Changing a nanobody against Cas2

The target is the CRISPR-associated endonuclease Cas2 from Candidatus Nomurabacteria.

Target sequence: MKQPYWERATFTELIISHLLSCKSKSLQTKILRNLVEGRDKQKKQAFSQSLYRLKKQGFIKLIKDDIVLDHKKYINAKSTSTYFKKEENTDGVMVMFDIPEEKRKIRDWLRKQLKLWGFIMIQQSVWFGKGKLTDNFKNHLELLGIKKNIKIFSAVKIKI

Starting nanobody, numbered sequentially along the chain: QVQLVETGGGLVQAGGSLRLSCAASGNISRIVKMGWFRQAPGKQRELVAAINRFGITYYADSVKGRFTISRDNTKGSVYLQMNSLKPEDTAVYYCAAKVLISLTRPKDYWGRGTQVTVSS

Co-folded model of the target and the binder:
Amino acid sequence: MKQPYWERATFTELIISHLLSCKSKSLQTKILRNLVEGRDKQKKQAFSQSLYRLKKQGFIKLIKDDIVLDHKKYINAKSTSTYFKKEENTDGVMVMFDIPEEKRKIRDWLRKQLKLWGFIMIQQSVWFGKGKLTDNFKNHLELLGIKKNIKIFSAVKIKI
Amino acid sequence: QVQLVETGGGLVQAGGSLRLSCAASGNISRIVKMGWFRQAPGKQRELVAAINRFGITYYADSVKGRFTISRDNTKGSVYLQMNSLKPEDTAVYYCAAKVLISLTRPKDYWGRGTQVTVSS
Repeated sequence: MKQPYWERATFTELIISHLLSCKSKSLQTKILRNLVEGRDKQKKQAFSQSLYRLKKQGFIKLIKDDIVLDHKKYINAKSTSTYFKKEENTDGVMVMFDIPEEKRKIRDWLRKQLKLWGFIMIQQSVWFGKGKLTDNFKNHLELLGIKKNIKIFSAVKIKI
Repeated sequence: QVQLVETGGGLVQAGGSLRLSCAASGNISRIVKMGWFRQAPGKQRELVAAINRFGITYYADSVKGRFTISRDNTKGSVYLQMNSLKPEDTAVYYCAAKVLISLTRPKDYWGRGTQVTVSS
């Protein structure tokens, strides 16, 4: 049983799990740095990058010396997990859209979801991500009235 | 400390479907990721599927496209939808959770397992 996904907990997973285990959803920065106590320089750098990435994505905030979970943003990302399933080792999906300006709020929502799911923007209105878009997502596009404005393809990004 | 209880196993004909459920109790806020392992007689226990708090999943190659792991919006539950079942899927299925027991140390917790039998 030597599957890397199972055997390794990422620093992002550890940081969020520690914050969720606390009643206040906040921790002093020094407590989280204990995750790398006695670790080599490369692991300390990886921890700092995970913390920076969580902050940049808006999942955490630094308030004085405390790191605080943005509970609402974390819950919103979980609630949309029924729309997209991230899968390592799978073919990707490409999402292309041309949503008219009068539906700008829906377009902004879609961009936010794609970013939250870890899609990368290939070019304007063309996004790529590893995983699977579910029928729940496709049905939601129809409910929003934008299903005809969106094209979805199975794709593999080929490194040249 | 985390306890895991599996339900939904049973006997099904090849091509059929089953949905396994796992309920976790105890210190569930410290769960890092959850998954399903299986062990057939005479074989090593293998990871079938896993999911973390961000919804990032893993699937063994033998089950890709047939099995779907999910977790509900309430913490501590994980599900495995198993479609297009084959006799080779016959095994005891174990729910597993990777849990922080201290600030830096994870520990794996296991359910008792549920039997899945696929007849041809």

All structures and changes in binding described here were predicted by computation, and none was measured.

1. Gly35Asn and Asp108Val together weakened predicted binding relative to the starting design, the first template. In CDR3, Asp108 had packed against the target's Trp6 and hydrogen-bonded to it, while Gly35 in CDR1 only grazed that residue. Valine cannot supply a side-chain hydrogen bond, and asparagine may have crowded the tryptophan, but the variant had no reliable pose in which to check either idea.

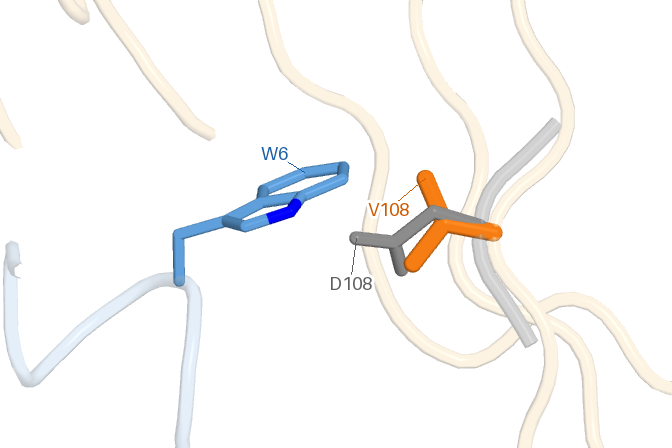
Asp108Val laid onto the template's pose near Trp6, with the old side chain gray, the new one orange and target residues blue. In every panel, a dashed line is a polar contact in that particular model; the text counts only contacts that most of the models share.

2. Tyr58Gly, in CDR2, left predicted affinity about the same. The tyrosine had hydrogen-bonded to the target's Gln3 and lain against Gln3 and Tyr5, so the old contacts did not explain why removing it cost so little. The variant could not be placed with confidence, and the template was kept.

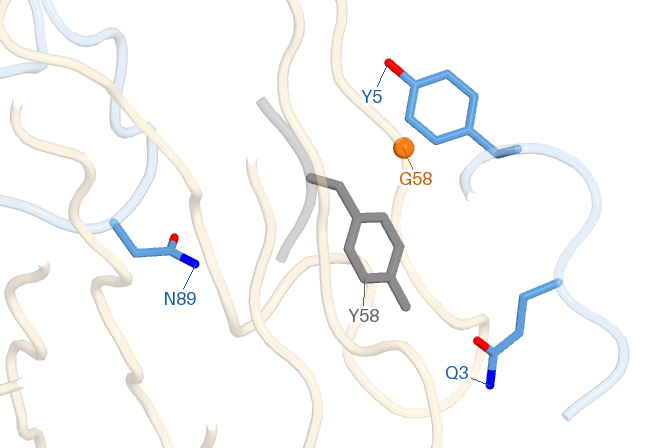
Tyr58Gly, with the target's Gln3, Tyr5 and Asn89.

3. With Ile31Thr in CDR1 and Tyr59Arg in CDR2, predicted binding was essentially unchanged. Ile31 had only brushed the target's Ser17, and Tyr59 had no lasting contact, so there was probably little to lose. This pose was also uncertain, and neither change was retained.

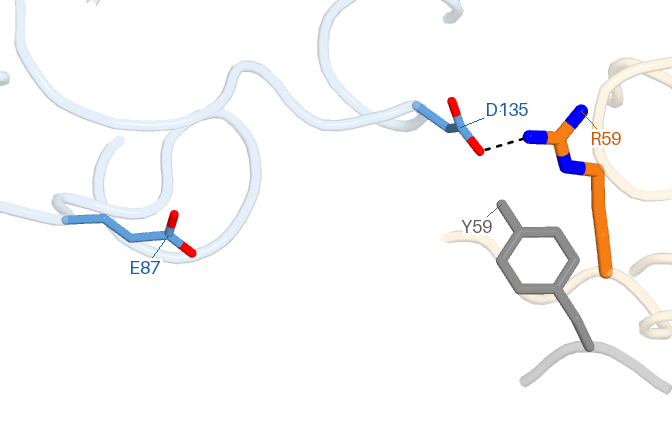
Tyr59Arg, with the target's Glu87 and Asp135.

4. Arg53Asn and Leu103Asn raised predicted affinity, and the variant became the template. In CDR2, Arg53 had rested on the target's Leu20. Asn53 instead hydrogen-bonded to the backbone of Glu13 and, through its own backbone, to the target's Tyr74, while the binder's Phe54 gained packing on the target's Leu54 and Phe59. In CDR3, position 103 gave up its contacts with the target's His18, Ile31 and Asn34 and lay against Leu35. A short polar side chain at 53 may have let CDR2 sit closer, though the two changes were not separated.

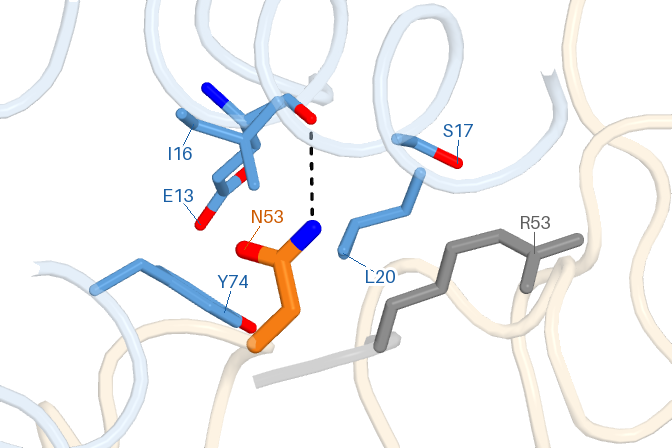
Arg53Asn, with the target's Glu13, Ile16, Ser17, Leu20 and Tyr74.

5. Phe54Thr with Asn103Gly strengthened predicted binding again, and both were carried forward. Phe54 had spread over the target's Thr12, Ile16, Leu54, Phe59 and Tyr74, of which threonine kept only Phe59. Gly103 just skimmed the target's His18 and Leu35. The pose shifted, however, restoring contacts that the binder's Lys33 and Asn52 had made with the target's Tyr5 until variant 4. Shedding bulk perhaps allowed a better overall seating.

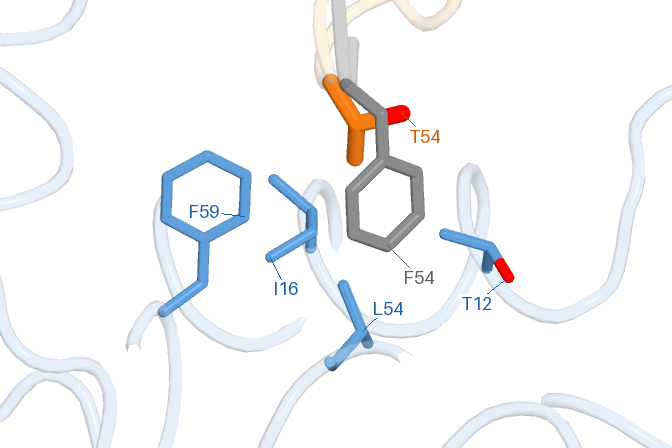
Phe54Thr, with the old binder laid onto the new pose, beside the target's Thr12, Ile16, Leu54 and Phe59.

6. Lys33Leu and Asn53Arg made predicted binding much weaker. Lys33, in CDR1, had formed a salt bridge with the target's Glu13, hydrogen-bonded to the backbone of Tyr5 and Arg8, and packed against Tyr5 and Trp6. Leucine could offer the packing but none of the polar chemistry, and the return to arginine removed the amide that had bonded to the Glu13 backbone. No dependable pose emerged, and either change could have contributed.

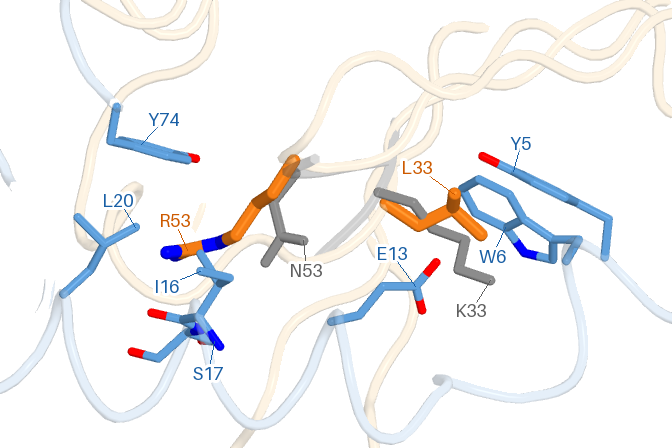
Lys33Leu and Asn53Arg laid onto the template's pose, with the target's Tyr5, Trp6, Glu13, Ile16, Ser17, Leu20 and Tyr74.

7. Predicted affinity was far lower with Lys33Thr and Tyr58Asp, and the pose was unresolved. Threonine is uncharged and probably too short to bridge the target's Glu13 and its N-terminal backbone. Since position 58 had tolerated glycine, and both variants lacking Lys33 had fared badly, the lysine was the likelier cause, although a new negative charge at 58 may have added to the cost.

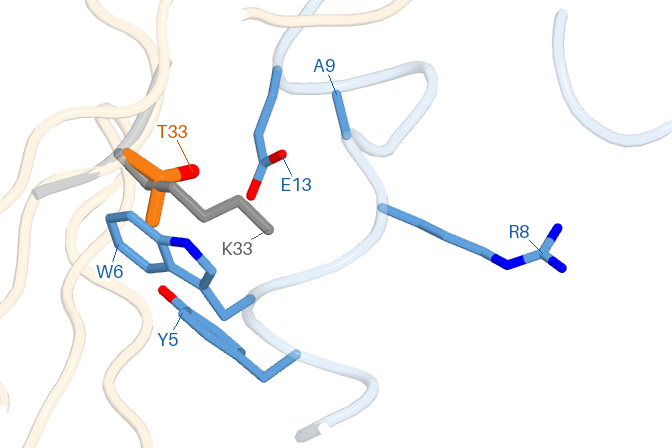
Lys33Thr laid onto the template's pose, with the target's Tyr5, Trp6, Arg8, Ala9 and Glu13.

8. Val32Asn in CDR1 and Leu100Phe in CDR3 had no clear effect on predicted binding. In a shifted pose, Asn32 kept the valine's packing on the target's Glu13 and added a hydrogen bond to Ser17. Phe100 still covered the target's Leu14 but exchanged His18 for Ala9, and the binder's Thr54 and Thr104 lost packing. Gains and losses apparently balanced, and the template stayed.

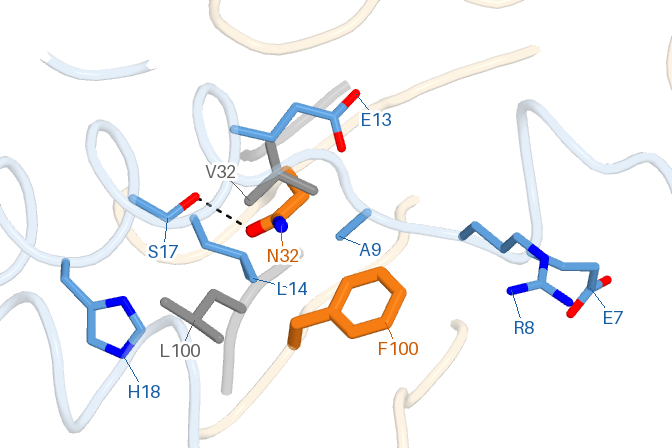
Leu100Phe and Val32Asn, with the target's Glu7, Arg8, Ala9, Glu13, Leu14, Ser17 and His18.

9. Gly55Gln, on its own, gave higher predicted affinity and a new template. This CDR2 glycine had made no steady contact. With a shift in pose, glutamine lay along the target's Ala77 and Lys78 and hydrogen-bonded with Ser79 through both side chain and backbone. Its length and amide tip seemed well suited to an exposed loop, extending the interface without sacrificing an existing side chain.

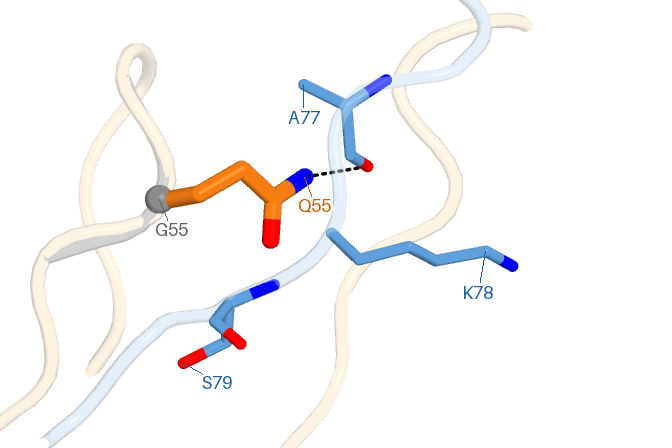
Gly55Gln, with the old binder laid onto the new pose, beside the target's Ala77, Lys78 and Ser79.

10. Val32His with Tyr58Phe lowered predicted affinity sharply. His32 packed against the target's Glu13 and Ser17 and hydrogen-bonded to the serine, while Phe58 kept Tyr5 but lost Gln3. The pose moved: the binder's Lys33 and Asn52 lost contacts with Tyr5, its Ser29 left Leu20, and its Asp108 came near the like-charged Glu7. As position 58 had tolerated a more drastic change, the histidine ring may have been what displaced the binder.

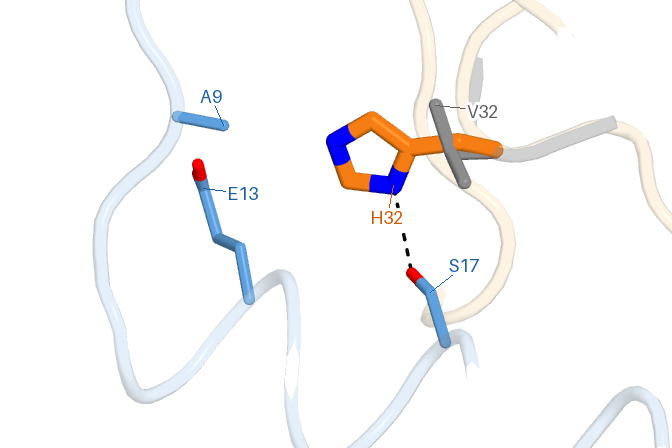
Val32His, with the old binder laid onto the new pose, beside the target's Ala9, Glu13 and Ser17.

11. Lys98Phe and Asp108Trp, both in CDR3, led to much weaker predicted binding. Lys98 had hydrogen-bonded to the backbone of the target's Trp6 and packed on Trp6 and Glu7. Phe98 lost that bond but spread from Trp6 to Ala9, and Trp108 bonded to the Trp6 backbone and packed on Trp6 and Glu7. Meanwhile the pose shifted, parting the binder's Leu47 from Trp6, Leu100 from His18 and Ser29 from Leu20. The large rings probably gained local contact at the expense of the wider fit.

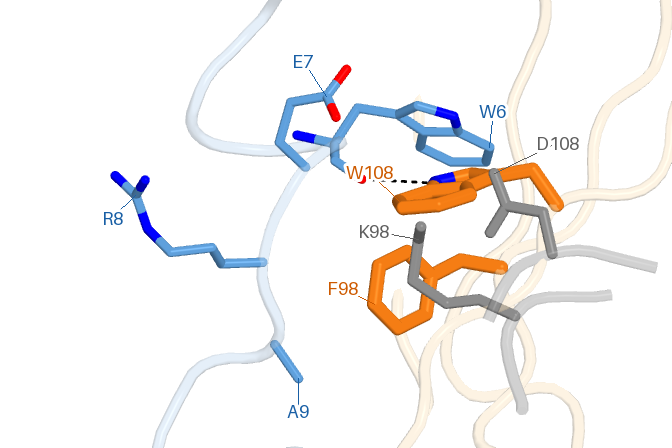
Lys98Phe and Asp108Trp, with the target's Trp6, Glu7, Arg8 and Ala9.

12. Ser29Asn and Pro106Val yielded stronger predicted binding, and the template took on both. In CDR1, Asn29 kept the serine's backbone hydrogen bond to the target's Ser17 and its packing on Leu20, and added a bond to the Leu20 backbone. The backbone of the binder's Arg30 now engaged Ser17 too, and Leu100 moved from Leu14 to Ser17, though Asn53 lost its bond to Tyr74. Val106, in CDR3, merely grazed the target's Ala9 and Leu14 where proline had made no steady contact. The contacts pointed to Asn29, but an effect of removing the proline could not be excluded.

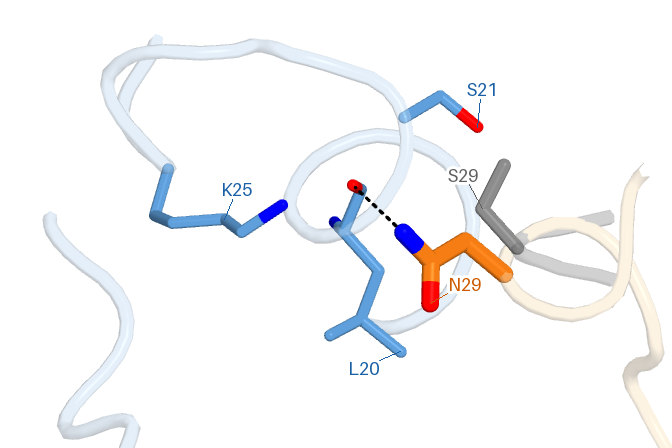
Ser29Asn, with the target's Leu20, Ser21 and Lys25.

13. Predicted binding was weaker with Ile31Leu and Leu100Gly. Position 31 only brushed the target's Ser17 with either side chain. Leu100 had packed against Ser17 and His18, whereas glycine scarcely reached Ser17, and the binder's Asn29 also lost its packing on Leu20 and its bond to Ser17. Given that phenylalanine had been tolerated, position 100 seemed to need some hydrophobic bulk against this helix.

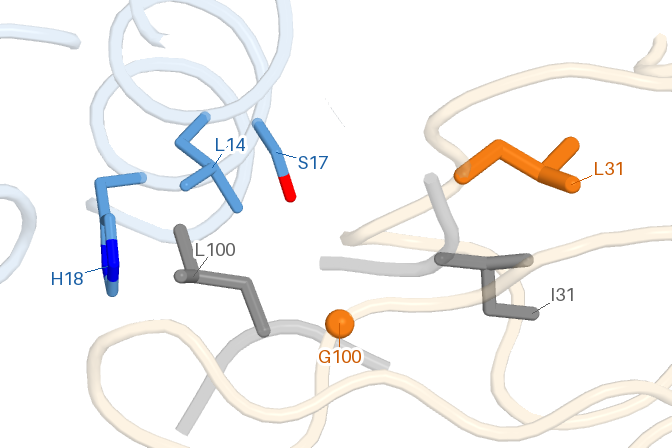
Leu100Gly and Ile31Leu, with the target's Leu14, Ser17 and His18.

14. Val32Pro combined with Leu100Glu brought a large fall in predicted affinity. Val32 had packed on the target's Glu13, and Leu100 on Ser17 and His18. Proline may have distorted CDR1 right beside Lys33, and glutamate put a charge where nonpolar side chains had served. Without a trustworthy pose, both explanations remained tentative.

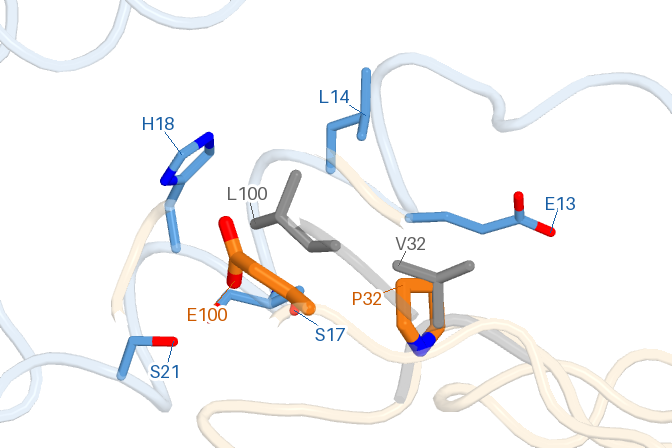
Leu100Glu and Val32Pro laid onto the template's pose, with the target's Glu13, Leu14, Ser17, His18 and Ser21.

15. Tyr58Phe, this time with Ala97Gly in CDR3, left predicted affinity level with the template, which was kept. Phe58 lost the hydrogen bond to the target's Gln3 but still packed on Gln3 and Tyr5, and position 97 stayed at the fringe of Trp6. The binder's Gln44 gained a bond to the Met1 backbone, while its Arg30 lost one to Ser17. The tyrosine hydroxyl thus looked dispensable, strengthening the suspicion that His32 had caused the loss in variant 10.

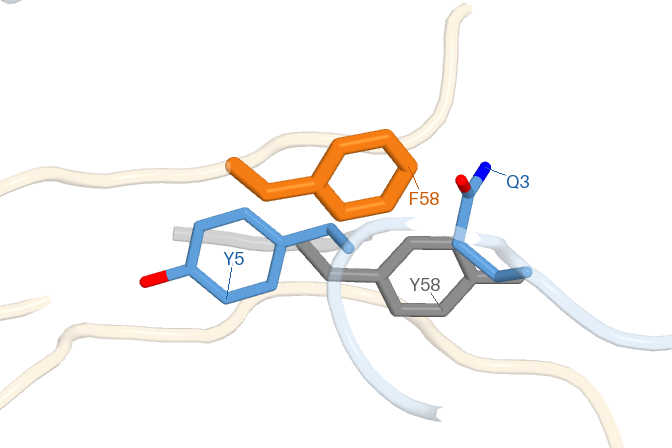
Tyr58Phe, with the target's Gln3 and Tyr5.

16. Ile51Val and Asn53Tyr, both in CDR2, lowered predicted affinity. Position 51 remained marginal to the interface. Tyr53 packed broadly on the target's Ile16, Ser17, Leu20 and Tyr74 but lacked the asparagine's bond to the Glu13 backbone, and the binder's Asn29 and Arg30 lost their backbone bonds to Ser17. As with arginine, a large residue at 53 seemed to fit this helix less well than a small amide.

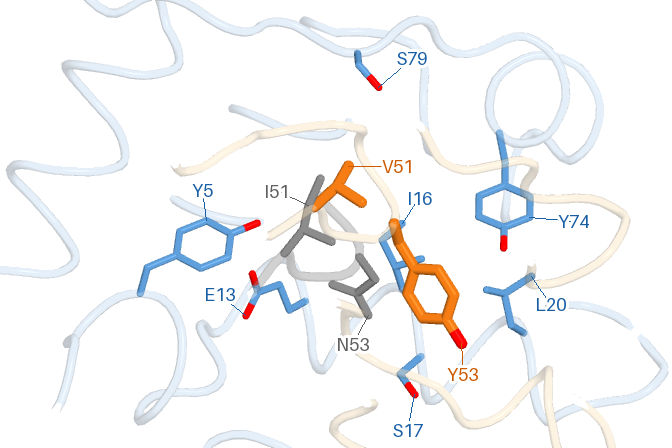
Asn53Tyr and Ile51Val, with the target's Tyr5, Glu13, Ile16, Ser17, Leu20, Tyr74 and Ser79.

17. Arg30Gly with Tyr59Gln made little difference to predicted binding, and neither was adopted. In CDR1, Arg30 had hydrogen-bonded to the target's Ser21 and, by its backbone, to Ser17; glycine hardly met either. The binder's Asn29 also lost its bond to Ser17, but Asn53 gained one, perhaps compensating in part. Position 59 only skirted the target's Ser81, before and after.

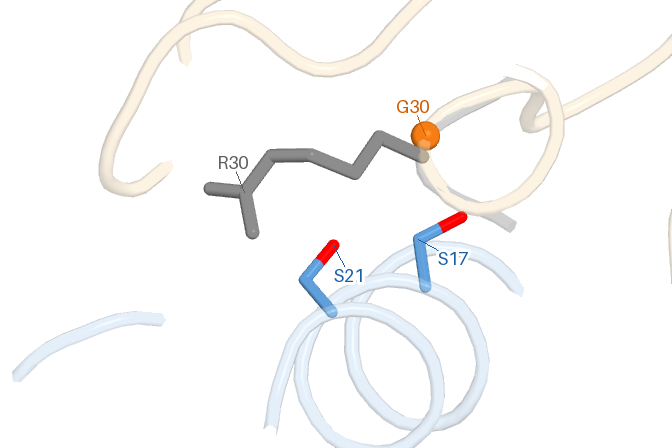
Arg30Gly, with the target's Ser17 and Ser21.

18. Ala50Val and Thr54Ser, both in CDR2, resulted in weaker predicted binding. Ala50 had packed on the target's Tyr5 and Trp6, but valine kept only Trp6. The binder's Lys33 and Asn52 also lost contacts with Tyr5, and Leu47 with Trp6, suggesting that the branched side chain pushed this segment away. Ser54 retained the target's Phe59 but lost Ile16, plausibly for want of threonine's methyl group.

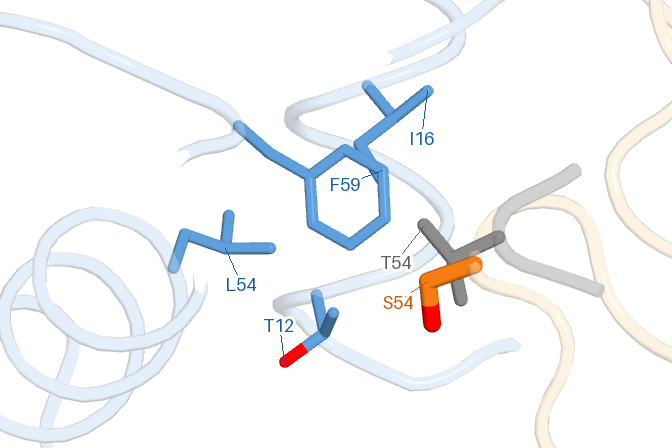
Thr54Ser, with the target's Thr12, Ile16, Leu54 and Phe59.

The best design overall was variant 12, which differed from the start by Ser29Asn, Arg53Asn, Phe54Thr, Gly55Gln, Leu103Gly and Pro106Val. Its predicted binding was much stronger than that of the starting nanobody, and its interface was modelled with confidence.

Final sequence: QVQLVETGGGLVQAGGSLRLSCAASGNINRIVKMGWFRQAPGKQRELVAAINNTQITYYADSVKGRFTISRDNTKGSVYLQMNSLKPEDTAVYYCAAKVLISGTRVKDYWGRGTQVTVSS

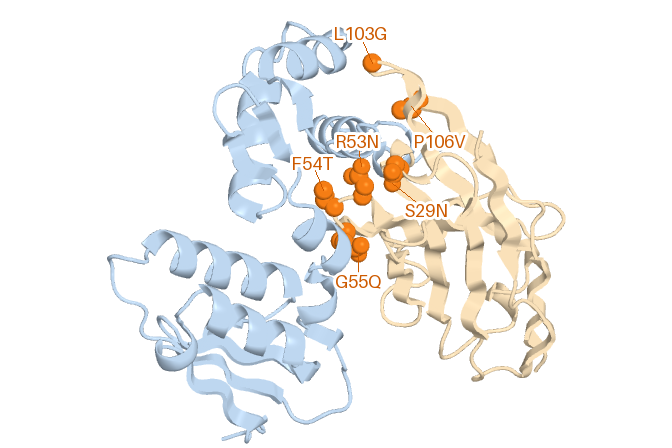
The whole final complex, with the target pale blue, the binder pale orange and the side chains that differ from the start as orange spheres.

The predictions favored a binder that held the target's N-terminal segment and the following helix together. The target's Trp6 was enclosed by the binder's Phe37, Leu47, Ala50, Ala96, Lys98 and Asp108, while the backbones of Asn52 and Ile56 bonded to Tyr5. Lys33 linked this segment to Glu13, a role suited to a long, positively charged side chain. Around Trp6, the predictions favored keeping alanine at 50, lysine at 98 and aspartate at 108.

Along the helix from Glu13 to Ser21, the preferred binder residues were asparagine at 29 and 53 for bonding to the target's backbone, a compact side chain at 32, threonine at 54 and a hydrophobic one at 100, with glycine accommodated at 103. Glutamine at 55, reaching the target's Ala77 to Ser79 loop, was the only gain traced to a single change, so the other preferences were less certain. Binder positions 30, 31, 58 and 59 appeared more forgiving.

The predictions disfavored variants that removed Lys33, put histidine or proline at 32, placed glycine or glutamate at 100, or added bulk at 50, 53, 98 or 108. Extra local packing did not pay in the models when it came with lost contacts to the target's Tyr5, Trp6 or Ser17.